The target is a bacterial DUF2171 domain-containing protein, and the sequence here may be just one domain of it. The site is a largely helical stretch near its C-terminus, together with neighbouring loops.

Target sequence: MIDLSSIKEHMPVVGSDGGHVGTIDHLDGQRIKLTKTDPEAGGHHHFIHVDSIASVEGGQVRLNRTKAEARDEWAMA

The starting binder is an antibody Fv: VH: EVQLVESGGGLVQPGGSLRLSCAASGYTFTFGNLHWVRQAPGKGLEWVARVLPKYNLISYNQKFKGRFTLSVDNSKNTAYLQMNSLRAEDTAVYYCARALMQWWGQGTLVTVSS VL: DIQMTQSPSSLSASVGDRVTITCRSSQSSLDSYIYTPRHWYQQKPGKAPKLLIYTTSNLQSGVPSRFSGSGSGTDFTLTISSLQPEDFATYFCSQTTSLTTTFGQGTKVEIK

Co-folded model of the target and the binder:
């Protein structure tokens, strides 16, 4: 069970491959909003669904898909 | 290692039909989009369609509306492009590619000629 | 429909030259309010395209640092800071929306 309460502003988000995806802004229901100021954000807020979270450990959120997969799915939103 | 292998290309007469396959391996098939992109001889790239297989969410280039149908079989990690009412201008190498299109297959040639 | 206009369509340059290729989107609403990522690809004869730059300015892993991307709004560019013999290829830009992906028509780079 992922403990969503452990997710804090400024935590990095990485893909399953370790690639940097984004930086936590805040939790928004079943989605987590990423900051638009992150160098990988392209000037936009992005959202990840909590179902894509594999772990929250060591001040970091890790996804169950790779960086490239996560970014590709952003375009569909 | 990610691999995409296209198949099903060949010679077909105008008005005919052909089904292309893209067999995928080395990644979780349901994550990320799978795309079909074509390239006519000596020409540029033309995006055909994409699917996000987890949700069967499909988008098409409007140019192909009604003639081309993209589908997936998640149990076989395979995508299909059904092409109907083929025309000479559909002659091209057809590629599948995934995610940010950093992974491409080798392509399969479709020739529409009488 | 989004159209992408690449310029130039072709160019000849010497090894060591700085080369710049520009893409312009036809749709004025493609700005910072709507996420429409833009990418650059290299294609050599007989090969599938290779991703160079994703989301305007991010260098893909394994791509030499002489390649860079920039831009905003309707215009974005690919720059090769010092052209090498292996950079002979055709370059394509792309733009992706929630519904479609569109490629530019390509720029053929020839080495003198």
């Amino acid at each position: 069970m992922i403990d969503l309460s452990s997710i804090k502003e400024h935590m990095p988000v990485v893909g399953s491959d370790g690639g940097h995806v984004g930086t936590i802004d805040h939790l928004d229901g079943q989605r987590i909003k990423l900051t638009k100021t992150d160098p990988e954000a392209g000037g936009h807020h992005h959202f990840i669904h909590v179902d894509s979270i594999a772990s929250v450990e060591g001040g970091q959120v890790r996804l169950n898909r790779t960086k490239a997969e996560a970014r590709d799915e952003w375009a569909m939103a | 290692e990610v691999q995409l292998v296209e198949s099903g290309g060949g010679l077909v007469q105008p008005g005919g039909s052909l089904r292309l396959s893209c067999a995928a391996s080395g990644y979780t098939f349901t994550f990320g989009n799978l795309h079909w992109v074509r390239q006519a001889p000596g020409k540029g790239l033309e995006w055909v369609a994409r699917v996000l297989p987890k949700y069967n969410l499909i988008s098409y280039n409007q140019k192909f509306k009604g003639r081309f149908t993209l589908s997936v079989d998640n149990s076989k990690n395979t995508a299909y492009l059904q092409m109907n009412s083929l025309r000479a201008e559909d002659t091209a190498v057809y590629y599948c590619a995934r995610a940010l299109m950093q992974w491409w297959g080798q392509g399969t040639l479709v020739t529409v000629s009488s | 429909d989004i159209q992408m206009t690449q310029s130039p369509s072709s160019l000849s340059a010497s090894v060591g030259d700085r080369v710049t290729i520009t893409c312009r989107s036809s749709q004025s609403s493609l700005d910072s309010y709507i996420y429409t990522p833009r990418h650059w690809y290299q294609q050599k004869p007989g090969k599938a395209p290779k991703l160079l730059i994703y989301t305007t300015s991010n260098l893909q892993s394994g791509v030499p640092s002489r390649f860079s991307g920039s831009g905003s709004g309707t215009d974005f560019t690919l720059t090769i800071s010092s052209l090498q013999p292996e950079d002979f290829a055709t370059y394509f830009c792309s733009q992706t929306t929630s519904l479609t992906t569109t490629f530019g028509q390509g720029t053929k780079v020839e080495i003198k």

Nothing here is measured experimentally; structures and binding effects alike are computed predictions. Numbering runs sequentially along each chain, with no antibody scheme, and binder residues are marked VH or VL.

In the starting model, VH Arg98 forms a salt bridge with target Glu69, VH Leu100 rests against target Ala68 and Asp72, and VH Asn33 hydrogen bonds to that same aspartate. VH Phe31 covers target Asn64, Arg65 and Glu69. VL Tyr35 lies across target His44, His46, Trp74 and Ala75, while VL Tyr54 and Thr55 meet target Arg71.

The first candidate combines VH Leu100 to Ile with VL Ser98 to Val, which the model says likely diminishes binding greatly. The leucine in CDR-H3 sits against the target helix, and the serine in CDR-L3 shares a backbone hydrogen bond with target Ala75. The mutant cannot be placed reliably on the target. Both new side chains branch close to the backbone, which could strain their loops, but the blame can't be divided. The starting design stays.

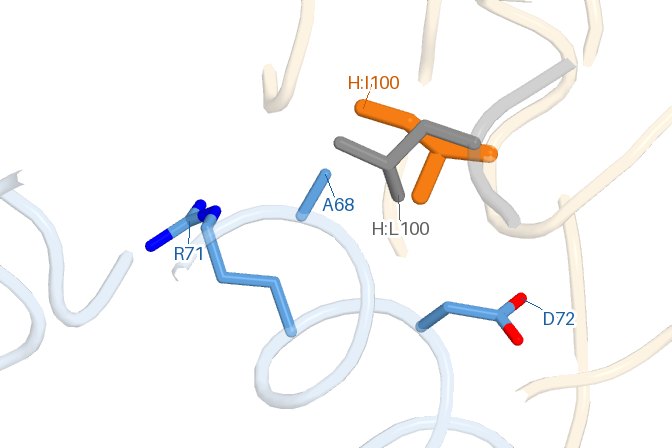
VH Leu100 to Ile, overlaid on the earlier pose, with the old side chain gray, the new one orange and target Ala68, Arg71 and Asp72 blue. Only one of the repeated predictions is pictured each time, with dashes for its possible hydrogen bonds; the discussion ignores those that don't recur across predictions.

With VH Leu57 changed to Val, the Fv is predicted to bind less readily. This CDR-H2 leucine only grazes target Met76, and with valine the model finds no dependable binding arrangement. Such a faint contact doesn't explain the loss. The mutation is dropped.

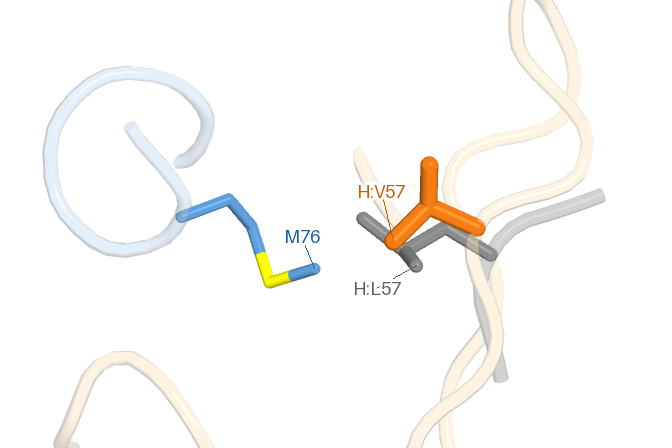
VH Leu57 to Val, beside target Met76.

The VH Leu57 to Ala candidate performs, in the model, on par with the best design so far. Alanine grazes target Met76 as leucine does, so bulk seems unnecessary here. That suggests valine's trouble is its branched shape more than its smaller size. Leucine stays.

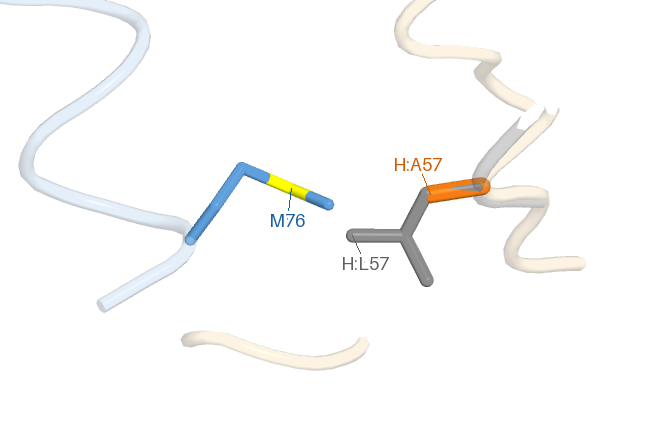
VH Leu57 to Ala, beside target Met76.

Pairing VH Arg98 to Phe with VL Thr55 to Val makes for a far worse predicted binder. Phenylalanine cannot replace the CDR-H3 salt bridge to target Glu69, and valine lacks the hydroxyl with which the CDR-L2 threonine can bond to target Arg71. No trustworthy complex emerges. Depriving charged target residues of polar partners is a plausible cause, and neither mutation is kept.

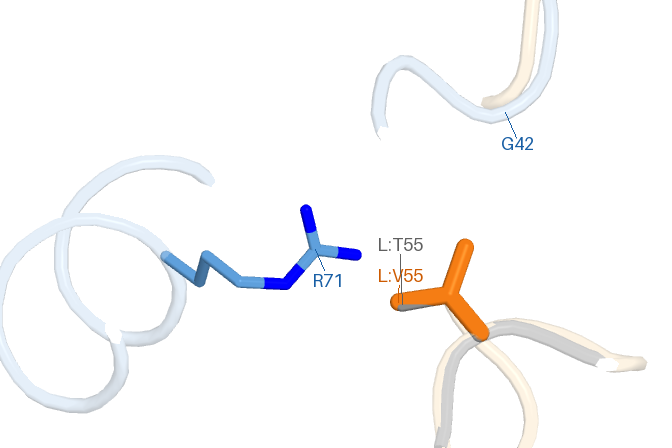
VL Thr55 to Val, overlaid on the earlier pose near target Gly42 and Arg71.

Under VL Ser98 to Arg, interaction with the target is expected to be essentially unaffected. The backbone hydrogen bond to target Ala75 gives way to glancing contacts with target Ala75, Met76 and Ala77. That bond seems dispensable, and the end of the target chain apparently leaves room for a long side chain. The arginine isn't adopted.

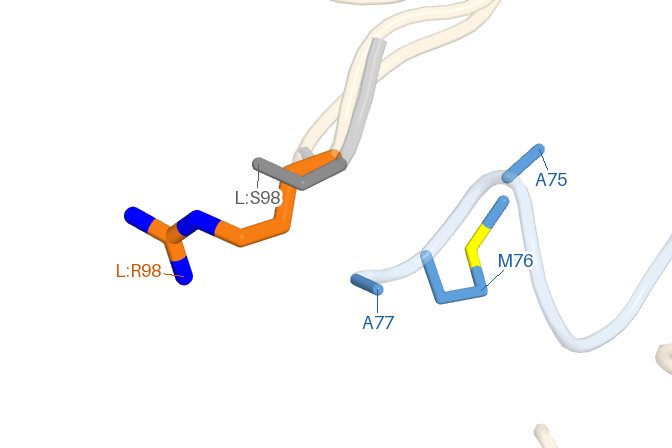
VL Ser98 to Arg, with target Ala75, Met76 and Ala77.

From what the model says, VL Pro37 to Val likely diminishes binding. This CDR-L1 proline just brushes target Ala75, and the valine mutant's placement is uncertain. A change in loop shape could be responsible, though the contacts don't establish it. Proline stays.

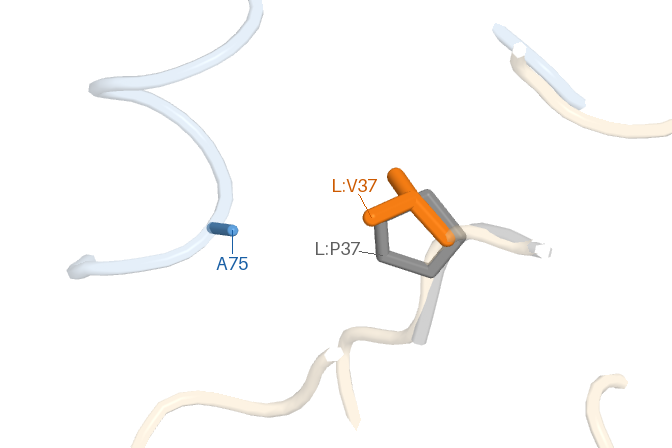
VL Pro37 to Val, overlaid on the earlier pose near target Ala75.

Carrying VH Gln102 to Met and VL Ser98 to Pro, the Fv is predicted to bind more readily. In CDR-H3, glutamine hardly reaches target Ala68, whereas methionine settles against it, a sensible nonpolar partner for a methyl group. The proline gives up the backbone bond and only skims target Ala75 and Met76. Nearby, VH Asn33 gains a hydrogen bond to the backbone of target Asp72, VH Ala99 meets target Glu69, and VL Tyr54 meets target Glu40. A snugger fit on the helix may explain the gain, though neither mutation is tested alone. Both enter the best design so far.

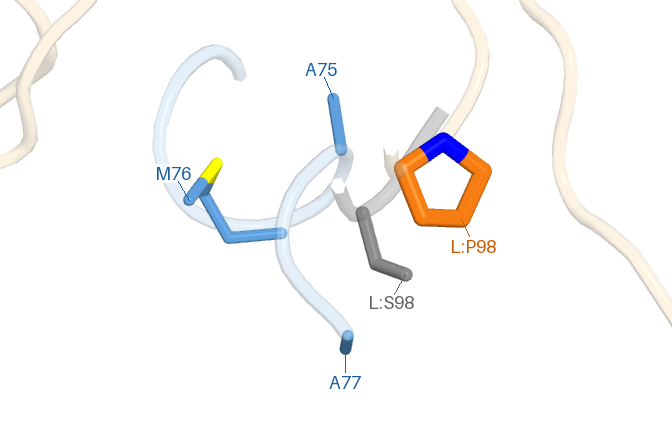
VL Ser98 to Pro, with target Ala75, Met76 and Ala77.

The candidate with VH Arg50 to Phe and VL Tyr35 to Glu performs far worse in the model than the best design so far. The CDR-H2 arginine leans on target Met76, and the CDR-L1 tyrosine spreads over target His44, His46, Trp74 and Ala75. The mutant has no convincing docked position. Glutamate is probably a poor substitute for a broad ring on this aromatic patch, but the VH change may also contribute. Both are discarded.

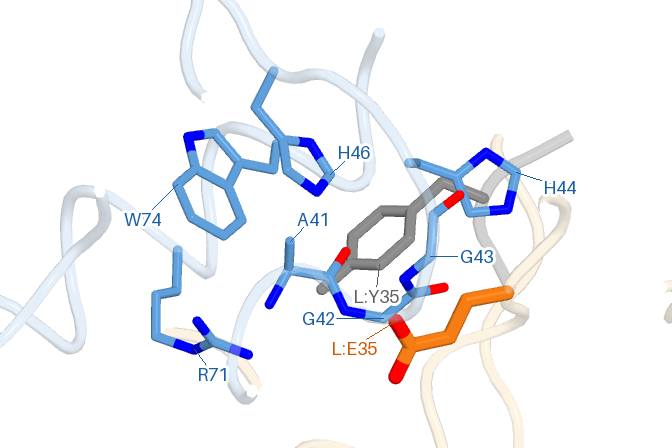
VL Tyr35 to Glu, overlaid on the earlier pose, with target residues including His44, His46, Arg71 and Trp74.

VH Leu100 to Ile together with VL Pro98 to Leu makes for a worse predicted binder. VH Leu100 now lies against target Ala68, Arg71 and Asp72; isoleucine keeps only the aspartate, adding a backbone hydrogen bond to it. The new VL leucine finds no lasting contact. Since leucine and isoleucine are isomers, the reduced coverage of the helix suggests that shape matters, although the VL mutation clouds the comparison. Neither is kept.

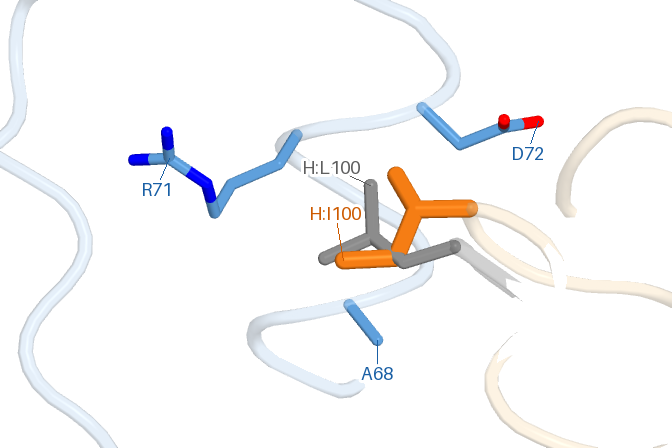
VH Leu100 to Ile, with target Ala68, Arg71 and Asp72.

With VL Pro37 to Glu, the modelled interaction is about as favourable as before. Proline has no persistent target contact in this design, while glutamate forms a salt bridge with target Arg71. VL Asp31 gains a backbone hydrogen bond to target His44 and VL Thr55 closes against target Arg71, but VL Tyr54 loses its packing with target Glu40. The cost of taking charges out of water may offset the bridge. Proline is retained, though it evidently isn't essential, so the earlier loss may be specific to valine.

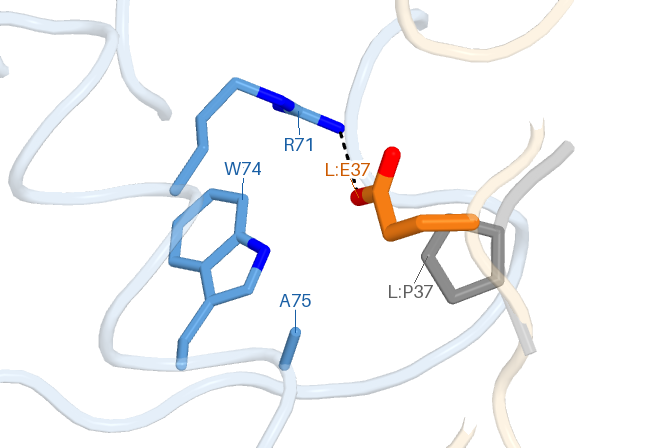
VL Pro37 to Glu, with target Arg71, Trp74 and Ala75.

Going by the model, VL Asn58 to Lys likely has little effect on binding. The CDR-L2 asparagine skims target Pro39 and Glu40, and lysine reaches the backbone of that proline with a hydrogen bond. Meanwhile VL Tyr54 stops resting against target Glu40 and Lys67. The changes may simply cancel, and asparagine stays.

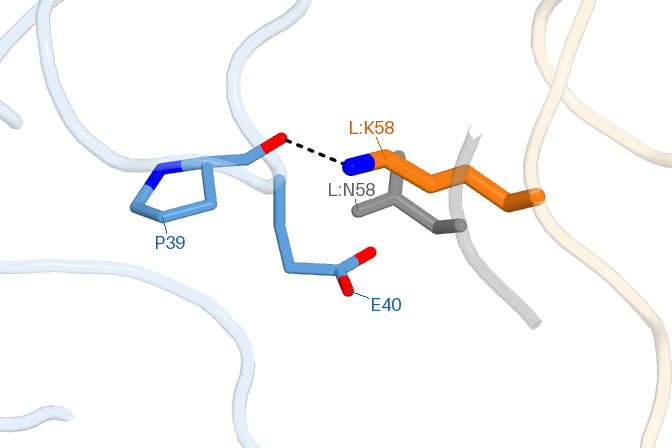
VL Asn58 to Lys, with target Pro39 and Glu40.

Given VH Arg98 to Leu and VH Leu100 to Gly, the Fv is predicted to bind far less readily. One mutation removes the charge that pairs with target Glu69, and the other removes the side chain covering target Ala68, Arg71 and Asp72. The model cannot settle on a complex, plausibly because CDR-H3 has lost much of its grip on the helix. Both are dropped.

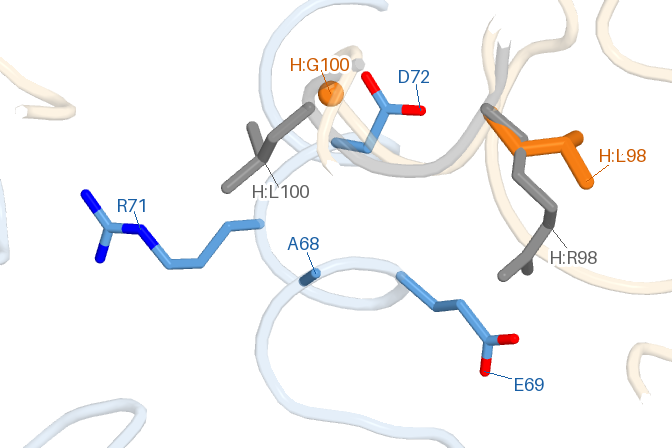
VH Arg98 to Leu and Leu100 to Gly, overlaid on the earlier pose near target Ala68, Glu69, Arg71 and Asp72.

The VH Leu34 to Ile candidate is computed to perform on par with the best design so far. Neither residue at this CDR-H1 position makes sustained contact with the target, which fits a neutral result for a conservative swap. It isn't carried forward.

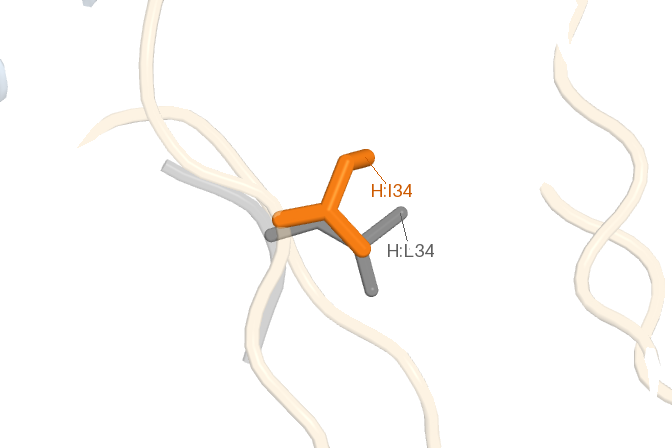
VH Leu34 to Ile, with no target residue close enough to draw.

Combining VH Leu52 to Lys with VL Thr55 to Asp makes for a better predicted binder. The threonine's hydrogen bond to target Arg71 becomes a salt bridge, with a carboxylate facing the arginine's positive charge. In CDR-H2, leucine brushes target Glu73 and Met76, and lysine brushes only the glutamate. VL Tyr54 loses its packing with target Glu40. The salt bridge is the most visible explanation, but a lysine near an acidic residue could help too, and this candidate doesn't separate them. Both mutations are kept.

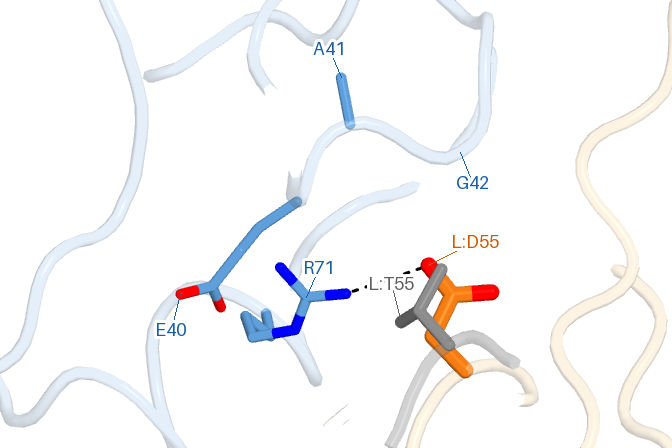
VL Thr55 to Asp, with target Glu40, Ala41, Gly42 and Arg71.

Under VH Phe31 to Gly plus VH Leu100 to Val, interaction is predicted to be strongly disfavoured. The CDR-H1 ring that covers target Asn64, Arg65 and Glu69 is gone, leaving faint contacts with target Arg65 and Glu73. Valine still meets target Ala68 and Asp72 but misses Arg71. The Fv shifts, bringing VL Tyr35 onto target Arg71 and VL Tyr54 onto target Ala68. It also loses the backbone bonds from VH Gly32 to target Glu73 and from VH Asn33 to target Asp72, along with VH Arg98's packing against target Glu69. The larger side chains probably help hold their neighbours in register, and both are retained.

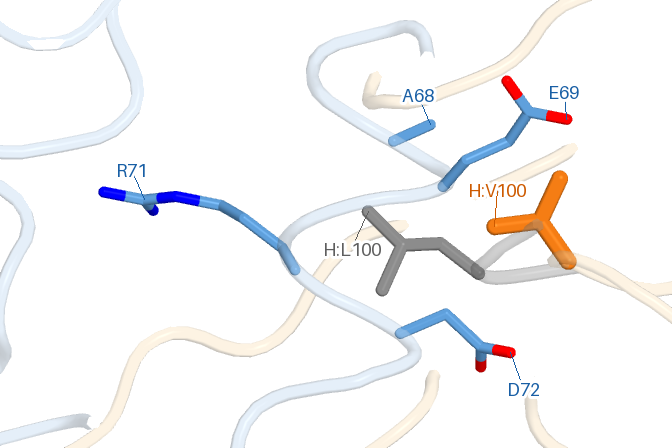
VH Leu100 to Val, with target Ala68, Glu69, Arg71 and Asp72.

From what the model says, VL Tyr54 to Asp likely enhances binding. This framework tyrosine hydrogen bonds to target Glu40 and Lys67 and lies against target Lys67 and Arg71. Aspartate trades all of that for a salt bridge to target Arg71, alongside the one from VL Asp55. Because the mutation comes alone, the gain belongs to it, and the likely lesson is that this basic patch suits a matching charge better than a large ring. It is kept.

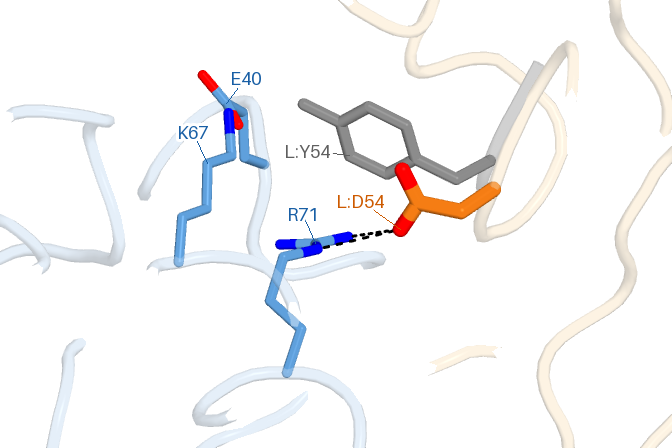
VL Tyr54 to Asp, with target Glu40, Lys67 and Arg71.

That candidate is the best overall, carrying VH Leu52 to Lys, VH Gln102 to Met, VL Tyr54 to Asp, VL Thr55 to Asp and VL Ser98 to Pro. It is predicted to be a far better binder than the starting Fv, and its interface is modelled with confidence.

Final sequence: VH: EVQLVESGGGLVQPGGSLRLSCAASGYTFTFGNLHWVRQAPGKGLEWVARVKPKYNLISYNQKFKGRFTLSVDNSKNTAYLQMNSLRAEDTAVYYCARALMMWWGQGTLVTVSS VL: DIQMTQSPSSLSASVGDRVTITCRSSQSSLDSYIYTPRHWYQQKPGKAPKLLIDDTSNLQSGVPSRFSGSGSGTDFTLTISSLQPEDFATYFCSQTTPLTTTFGQGTKVEIK

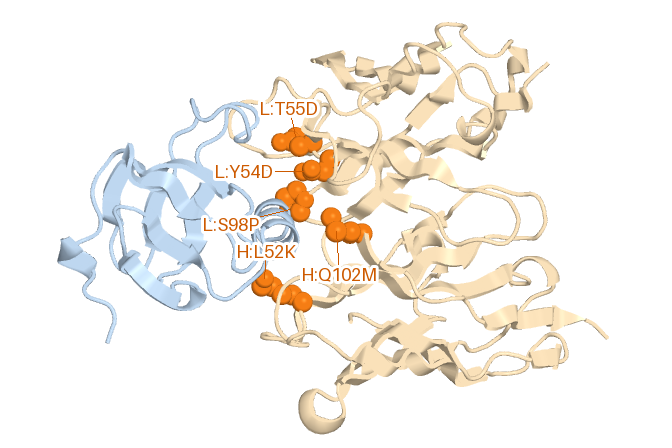
The whole final complex, with the target pale blue, the binder pale orange and side chains that differ from the start as orange spheres.

For this target, the predictions favour acidic side chains at VL positions 54 and 55, facing target Arg71, and a positive VH Arg98 facing target Glu69. Placement seems to matter, since a salt bridge to the same target arginine from VL position 37 brings no clear gain. Around those charges they favour close packing: VH Leu100 along the helix, VH Met102 on target Ala68, VH Arg50 on target Met76, and aromatic rings at VH Phe31 and VL Tyr35. VH Gly32 and Asn33 supply hydrogen bonds to target Glu73 and Asp72. Much of this rests on paired mutations, so individual contributions remain uncertain.

The predictions argue against stripping those rings, replacing VH Arg98 with a hydrophobic residue, or shrinking or reshaping VH Leu100. Peripheral positions tolerate more variety, but even there valine is best avoided at VH position 57 and VL position 37.